A histidine on a β-strand of bacterial ribosome-binding factor A marked the site studied here, between a leucine-bearing loop and a helix rich in arginine and lysine. The starting design was a 79-residue minibinder that faced this surface with its second and third helices. All structures and effects on binding were a prediction model's estimates, presumably sensible but never measured.

Target sequence: MRGHKHERIESRLVKEISYLILRSIKDPRIQGVHVVSVKLSPDHHLARVYYSTLNESSDVADVQRGLDSAKGFMRSEIRKTLPLKVIPEIAFFFDPSIREGDRILGILRELDKEKQKPPQP

Starting binder: GFFDDILDFLAILRGTFSPEETRKKAHQMRREALREAIKIMKENPGADPKRKREIHEAATMANLAVLDVLDEADDAEDQ

Predicted structure:
């Protein structure tokens, strides 16, 4: 029960924050920000929001500053739209893992060469 | 295109797989949708701001649709 409720709040936060970034925040520094995941602290007081940028030329430091400047607005909107007992503080973290996915796939293919291919279902 | 294909596959997921398998496939689809959006942006460096916004919106809406499927899978297990 706790895990599903916790994950549901995280999912709702991804949806609301993504919507706010797309539709409600006009700061040009955060154009193309995509929310990858939200990790909510066990006490629900902090939401760690992991993001990527669709445009590889974006200055991540500048994007980060834009997101940080929008924290208060986002928290206020979340209070209005989500029925949360505790409204978390928001912290944004850049997630490079999607841009490095091709590198990860290459590592996995090398590991496959070293091991027999797993049985197919 | 690719994002429309995601939406079609989500409809199939809702009717075909167990909640656990649905969650696994949905998480994979979120990653692939983001990767495809990055690829499209990279392949269209001269796209005007409206086109870039359309790509961002399509990727966002696909991600939100996948999250709806995850919530539905969680609801089914809570029953």
């Amino acid at each position: 029960m706790r895990g599903h409720k916790h994950e549901r709040i995280e999912s709702r936060l991804v949806k609301e924050i993504s919507y706010l970034i797309l539709r409600s925040i006009k700061d040009p520094r955060i154009q193309g920000v995509h929310v990858v995941s939200v990790k909510l602290s066990p006490d629900h007081h902090l939401a760690r929001v992991y993001y990527s940028t669709l445009n590889e030329s974006s200055d991540v430091a500048d994007v980060q500053r834009g997101l940080d400047s929008a924290k208060g607005f986002m928290r206020s909107e979340i209070r209005k739209t989500l029925p949360l007992k505790v409204i978390p503080e928001i912290a944004f973290f850049f997630d490079p893992s999607i841009r490095e996915g091709d590198r990860i796939l290459g590592i996995l293919r090398e590991l496959d060469k070293e091991k027999q291919k797993p049985p197919q279902p | 295109g690719f994002f429309d294909d995601i939406l079609d596959f989500l409809a199939i997921l809702r009717g075909t797989f167990s909640p656990e398998e649905t969650r696994k496939k949905a998480h994979q689809m979120r990653r692939e949708a983001l990767r495809e959006a990055i690829k499209i942006m990279k392949e269209n460096p001269g796209a005007d701001p409206k086109r870039k916004r359309e790509i961002h919106e399509a990727a966002t809406m696909a991600n939100l649709a996948v999250l709806d499927v995850l919530d539905e899978a969680d609801d089914a297990e809570d029953q």

Each variant was made from the incumbent, the best design up to that point. Mutations always refer to the binder.

In Lys52Thr + Asp68Glu, the original lysine had grazed target Asn55 and the aspartate had formed a salt bridge with target Lys15. The variant underperformed in silico. Glu68 kept that bridge, but Thr52 found no stable partner and binder Asp78 lost its bridge to target Arg8. Neither mutation could be blamed alone.

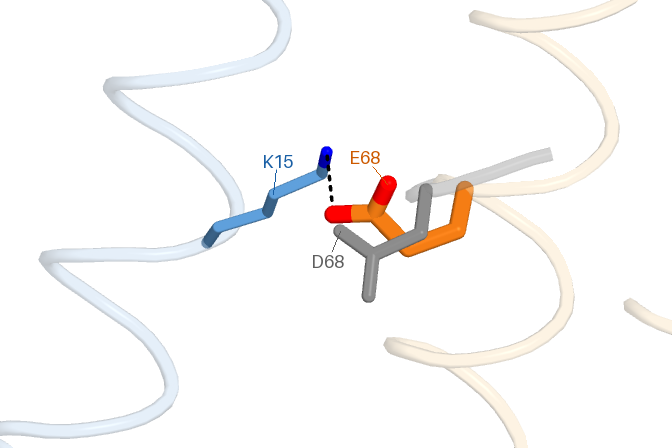
Asp68Glu beside target Lys15, with the old side chain in gray, the new one in orange and target residues in blue. Each close-up shows one of several predicted models, with close polar atoms joined by dashes; the discussion ignores those that don't recur across predictions.

Asp74Tyr replaced a helix 3 carboxylate that lay close to the like charge of target Glu7. The result was a predicted gain, and the variant became the incumbent. Tyr74 rested against target His4, Glu7 and Arg8, probably exchanging repulsion for useful packing, although binder Asp71 gave up a hydrogen bond to target Ser11.

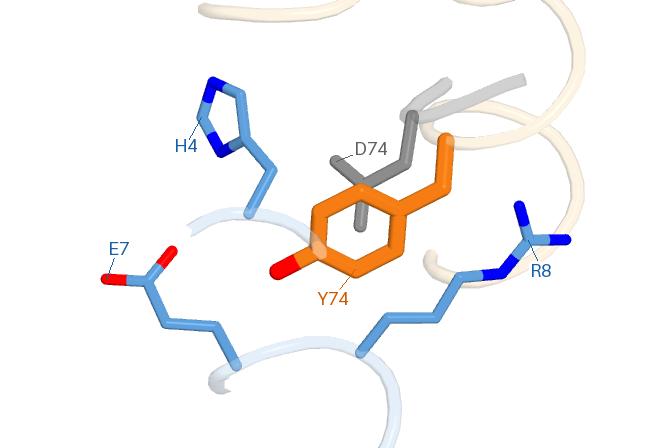
Asp74Tyr with target His4, Glu7 and Arg8.

Gln28Asp + Leu67Glu changed a helix 2 glutamine with no lasting contact and a helix 3 leucine seated on target Val14 and Lys15. A predicted loss followed. Glu67 retained both neighbors and hydrogen-bonded to target Ser11, while binder Arg30 lost its bond to the backbone of target Val35. Placing a carboxylate against a nonpolar surface may have cost more than the new bond returned.

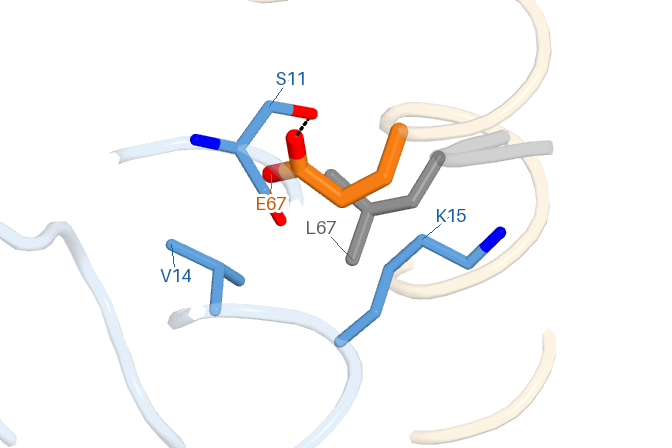
Leu67Glu with target Ser11, Val14 and Lys15.

Tyr74Met exchanged the ring lying against target His4, Glu7 and Arg8 for a flexible thioether. Predicted binding was essentially unchanged, and tyrosine stayed. Methionine covered the same residues amid some reshuffling of polar contacts, suggesting that an uncharged side chain able to pack here sufficed without being aromatic.

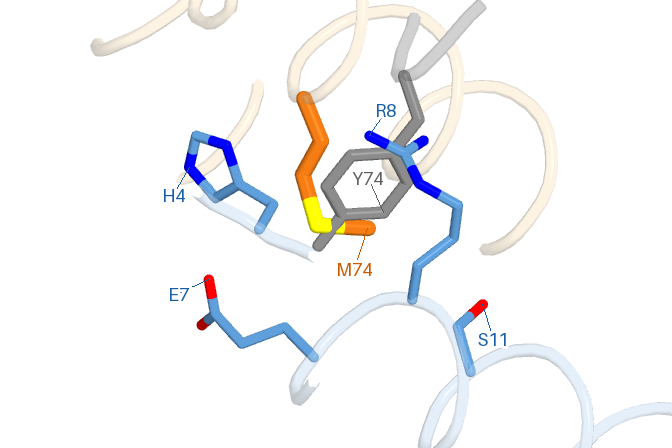
Tyr74Met with target His4, Glu7, Arg8 and Ser11.

Ala59Gly + Glu77Tyr altered two helix 3 residues that only brushed target His34 and His4, respectively. The variant ran level with the incumbent in silico and was set aside. Gly59 remained marginal, and Tyr77 reached target Met1 while binder Tyr74 slipped off target Glu7. These and other shifts may have canceled out.

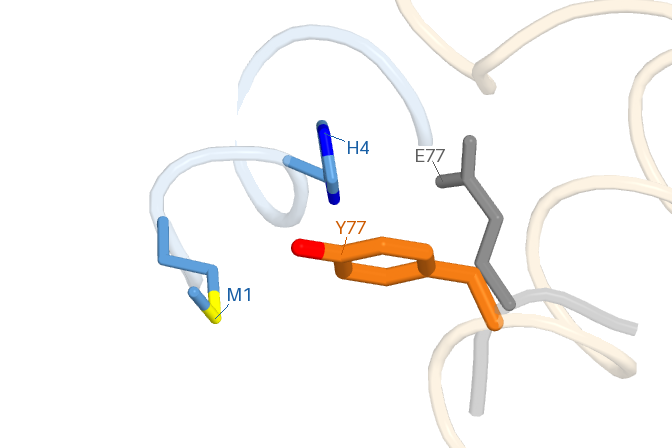
Glu77Tyr with target Met1 and His4.

Leu67His + Tyr74His replaced both the leucine on target Val14 and Lys15 and the tyrosine on target His4, Glu7 and Arg8. The predicted loss was large. His67 hydrogen-bonded to Ser11 of the target and kept Val14 but left Lys15, while His74 made only glancing contact. The polar rings probably packed less well, though their separate shares were unresolved.

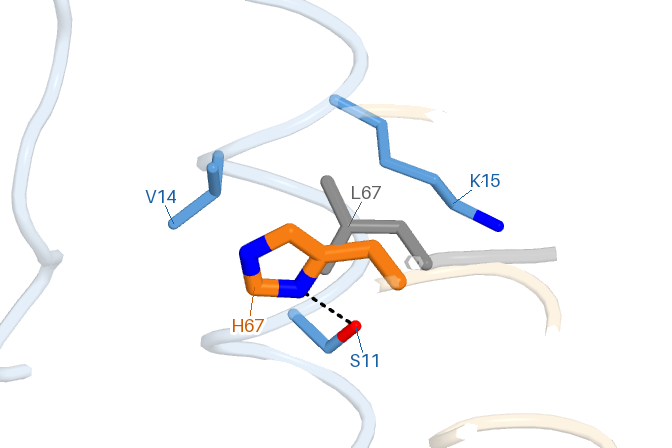
Leu67His with target Ser11, Val14 and Lys15.

On helix 2, Lys25Ala + Met41Trp changed a lysine without a stable partner and a methionine resting on target Leu54. No appreciable change was predicted, and the incumbent stood. Trp41 spread across target Gly32, Leu54 and Asn55, while binder Arg35 lost its salt bridge to target Asp102. Wider coverage of the loops apparently brought no net benefit.

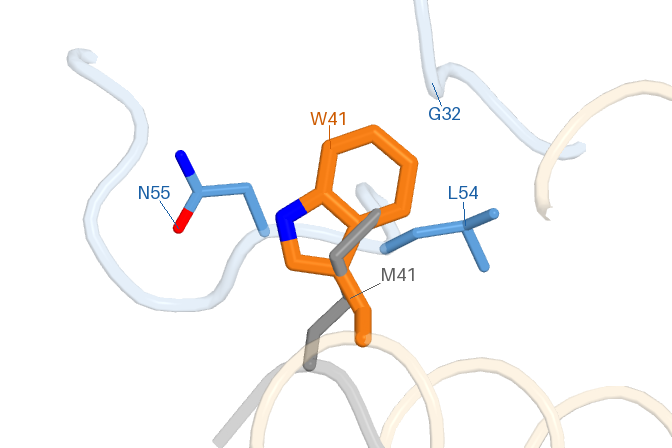
Met41Trp with target Gly32, Leu54 and Asn55.

Arg53Tyr + Asp75Glu involved an arginine that held no steady contact in the incumbent and an aspartate paired with target Arg8. This variant outperformed the incumbent in silico, and both mutations were carried forward. Tyr53 lay against target Leu22 and hydrogen-bonded to its backbone and to target Arg23. Glu75 kept the Arg8 bridge and added packing. Either end of helix 3 could have supplied the benefit.

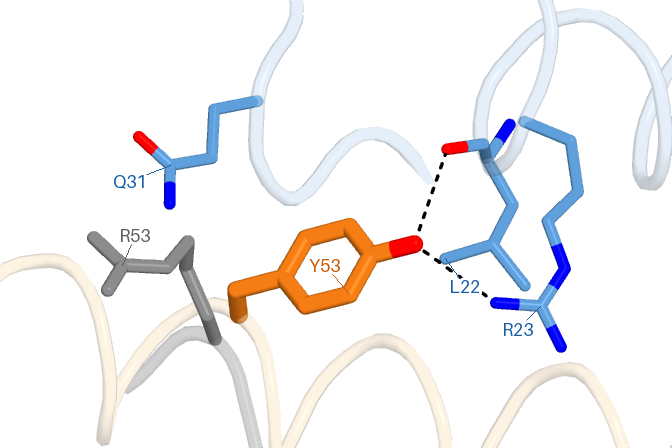
Arg53Tyr with target Leu22, Arg23 and Gln31.

In Ala59Ser + Thr60Ile, the alanine had skimmed target His34 and the threonine had sat on target Ser18 and Leu22. The pair produced a predicted loss. Ser59 nevertheless hydrogen-bonded to His34, and Ile60 added that histidine to the threonine's partners. Binder Arg35 lost its bridge to target Asp102, but the local contacts did not explain the result.

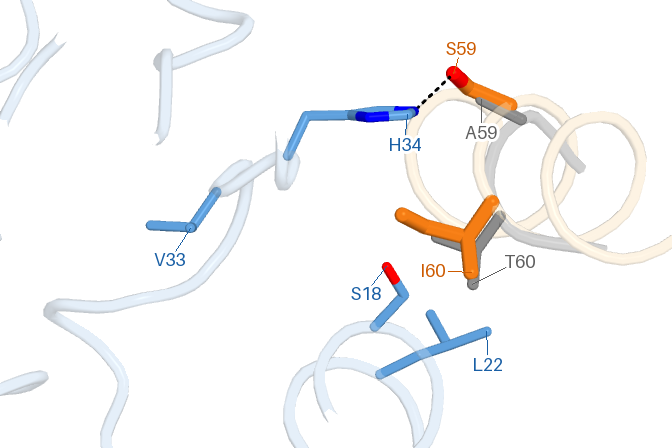
Ala59Ser + Thr60Ile with target Ser18, Leu22, Val33 and His34.

Arg30Lys + Asp78Glu conserved both charges. The arginine had hydrogen-bonded to the backbone of target Val35 and Val36, and the aspartate had lightly touched target Met1 and Arg8. In silico, the variant underperformed. Glu78 gained bonds to target Arg8 and the His4 backbone, but Lys30 held only Val36. A single amino group probably could not span the strand as the broad guanidinium had.

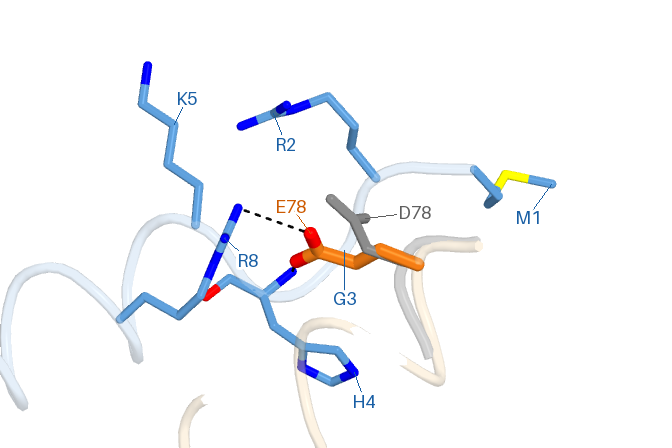
Asp78Glu with target residues including His4 and Arg8, the old binder laid onto the new pose.

Thr60Leu enlarged the mid-helix residue seated on target Ser18 and Leu22. It underperformed by a wide margin in silico. Leu60 touched only Leu22, and binder Tyr53 lost its hydrogen bonds to target Leu22 and Arg23. Together with the isoleucine variant, this suggested a space better suited to a compact, polar side chain.

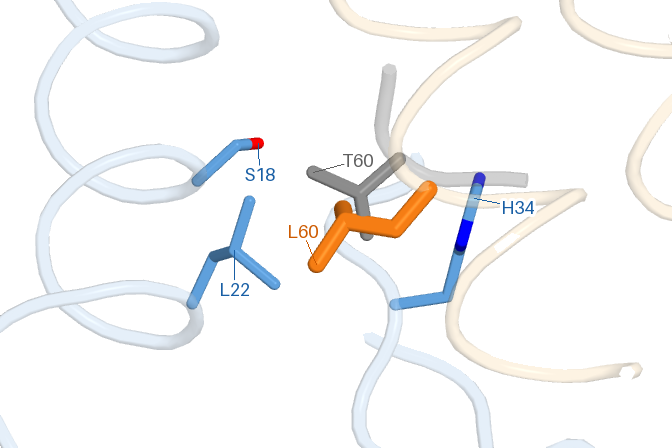
Thr60Leu with target Ser18, Leu22 and His34.

Asp71Gln neutralized a helix 3 residue that bridged target Arg8 and Arg12. The outcome was a predicted loss. Gln71 scarcely reached either arginine, and binder Glu75 also lost its bridge to Arg8, consistent with this basic patch favoring a negative charge.

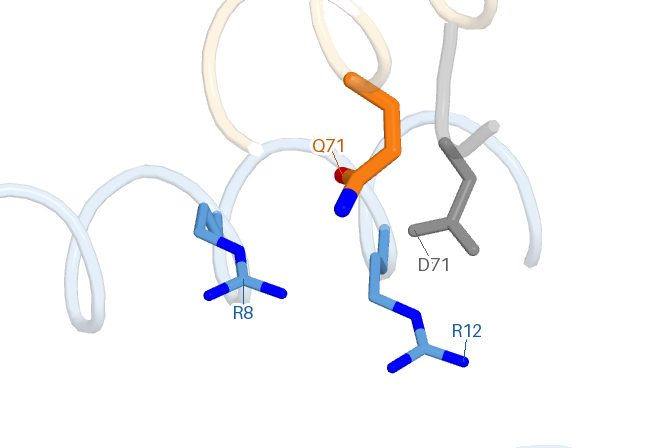
Asp71Gln with target Arg8 and Arg12.

Arg30Val + Lys52Gln replaced the arginine bonded to the backbone of target Val35 and Val36, along with the lysine grazing target Asn55. A large predicted loss resulted. Gln52 stayed as peripheral as before, whereas Val30 made no lasting contact. Losing the strand hydrogen bonds was the likelier cause, although neither mutation was tested alone.

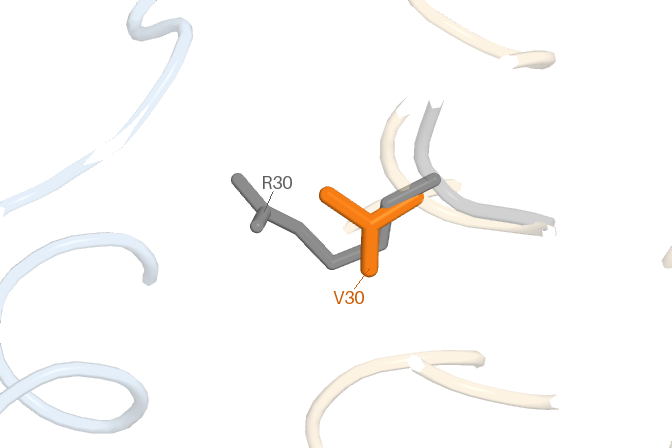
Arg30Val, with the old binder laid onto the new pose and no target residue near enough to draw.

Leu67Asp put a short acid in place of the leucine on target Val14 and Lys15. The variant heavily underperformed in silico. Asp67 kept Lys15 but lost Val14, and binder Arg30 and Asn63 lost contacts with target Val36 and His34, respectively. Along with the glutamate and histidine variants, this pointed to a need for nonpolar packing despite the neighboring positive charge.

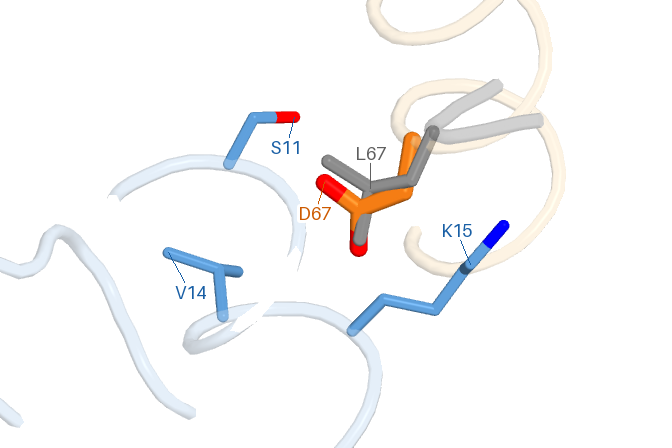
Leu67Asp with target Ser11, Val14 and Lys15.

In Ile38Lys + Ala59Leu, the helix 2 isoleucine had contacted target Leu54, Ile98 and Arg99, while the alanine had hardly met target His34. The variant gave a predicted gain and replaced the incumbent. Lys38 stayed on Leu54 and hydrogen-bonded to target Ser52, and Leu59 nestled against His34 and Leu54. The new bond, the fuller packing or both may have been responsible.

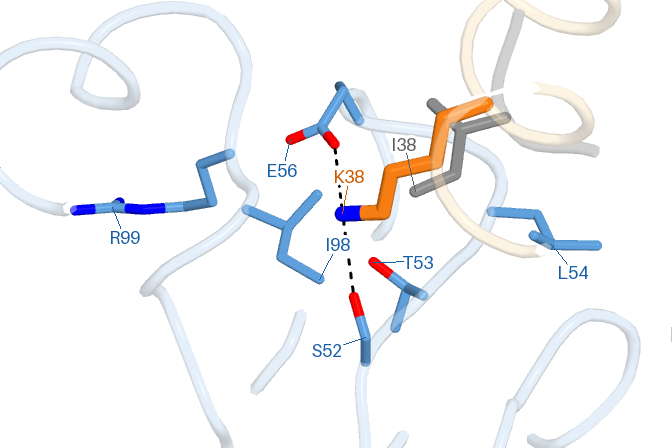
Ile38Lys with target residues including Ser52, Leu54, Ile98 and Arg99.

Lys42Arg + Met61Glu changed a lysine paired with target Glu100 and a methionine at the fringe of target Leu22 and Arg23. The predicted effect was neutral, so neither was kept. Arg42 paired with target Glu56 instead and Glu61 remained peripheral, so one salt bridge seemingly stood in for another.

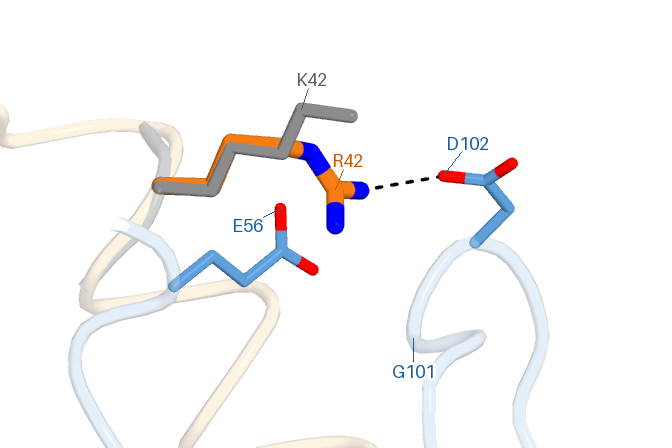
Lys42Arg with target Glu56, Gly101 and Asp102, the old binder laid onto the new pose.

Met41Trp + Lys42Arg revisited the methionine, now on target Leu54 and Asn55, and the lysine bridging target Glu100. The variant roughly matched the incumbent in silico and was not adopted. Trp41 added target Gly32 and Arg42 kept the bridge. Binder Asp71 and Asp78 lost bridges to target Arg12 and Arg8, respectively, perhaps offsetting the extra contacts.

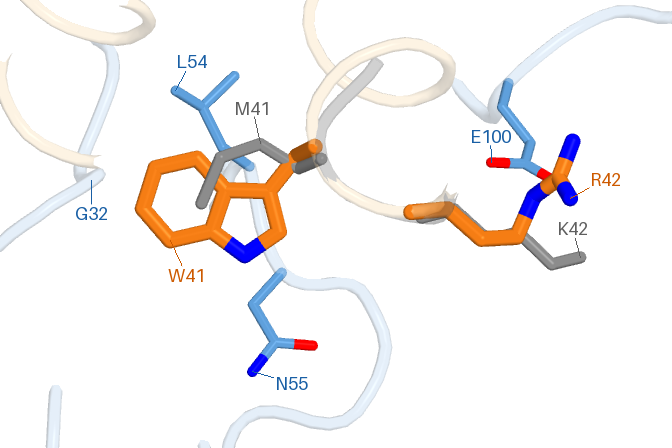
Met41Trp + Lys42Arg with target Gly32, Leu54, Asn55 and Glu100, the old binder laid onto the new pose.

The best design overall carried Ile38Lys + Arg53Tyr + Ala59Leu + Asp74Tyr + Asp75Glu. It showed a large predicted gain over the start, and its interface was modeled with confidence.

Final binder: GFFDDILDFLAILRGTFSPEETRKKAHQMRREALREAKKIMKENPGADPKRKYEIHEALTMANLAVLDVLDEAYEAEDQ

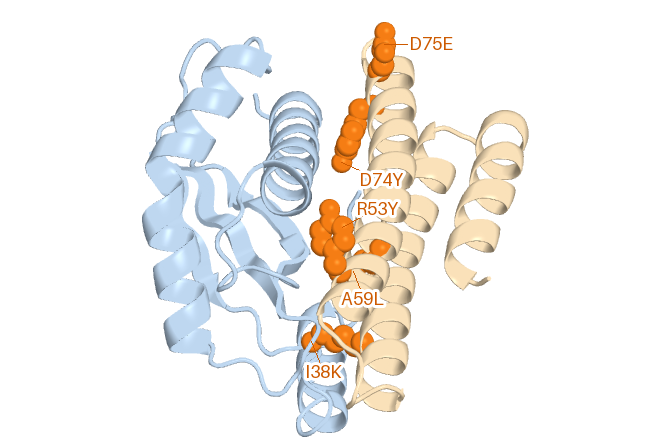
The final complex, with the target in pale blue, the binder in pale orange and side chains that differ from the start as orange spheres.

Taken together, the predictions favored an arginine at binder position 30 to hydrogen-bond with the backbone of target Val35 and Val36, a compact threonine at 60 against target Ser18 and Leu22, and a nonpolar leucine at 67 on target Val14 and Lys15. Along the target's basic helix they favored an acid at 71, accompanied by those at 68, 75 and 78. Position 74, next to target Glu7, did better with an uncharged packing residue such as tyrosine or methionine. Binder Tyr53 with Glu75, and Lys38 with Leu59, were supported only as pairs, the latter engaging the area around target His34 and Leu54.

Tryptophan at binder position 41 and arginine at 42 offered no evident predicted advantage. The predictions argued against shortening the arginine at 30, placing larger hydrophobic residues at 60, putting polar or charged groups at 67, removing the charge at 71, and leaving an acid at 74.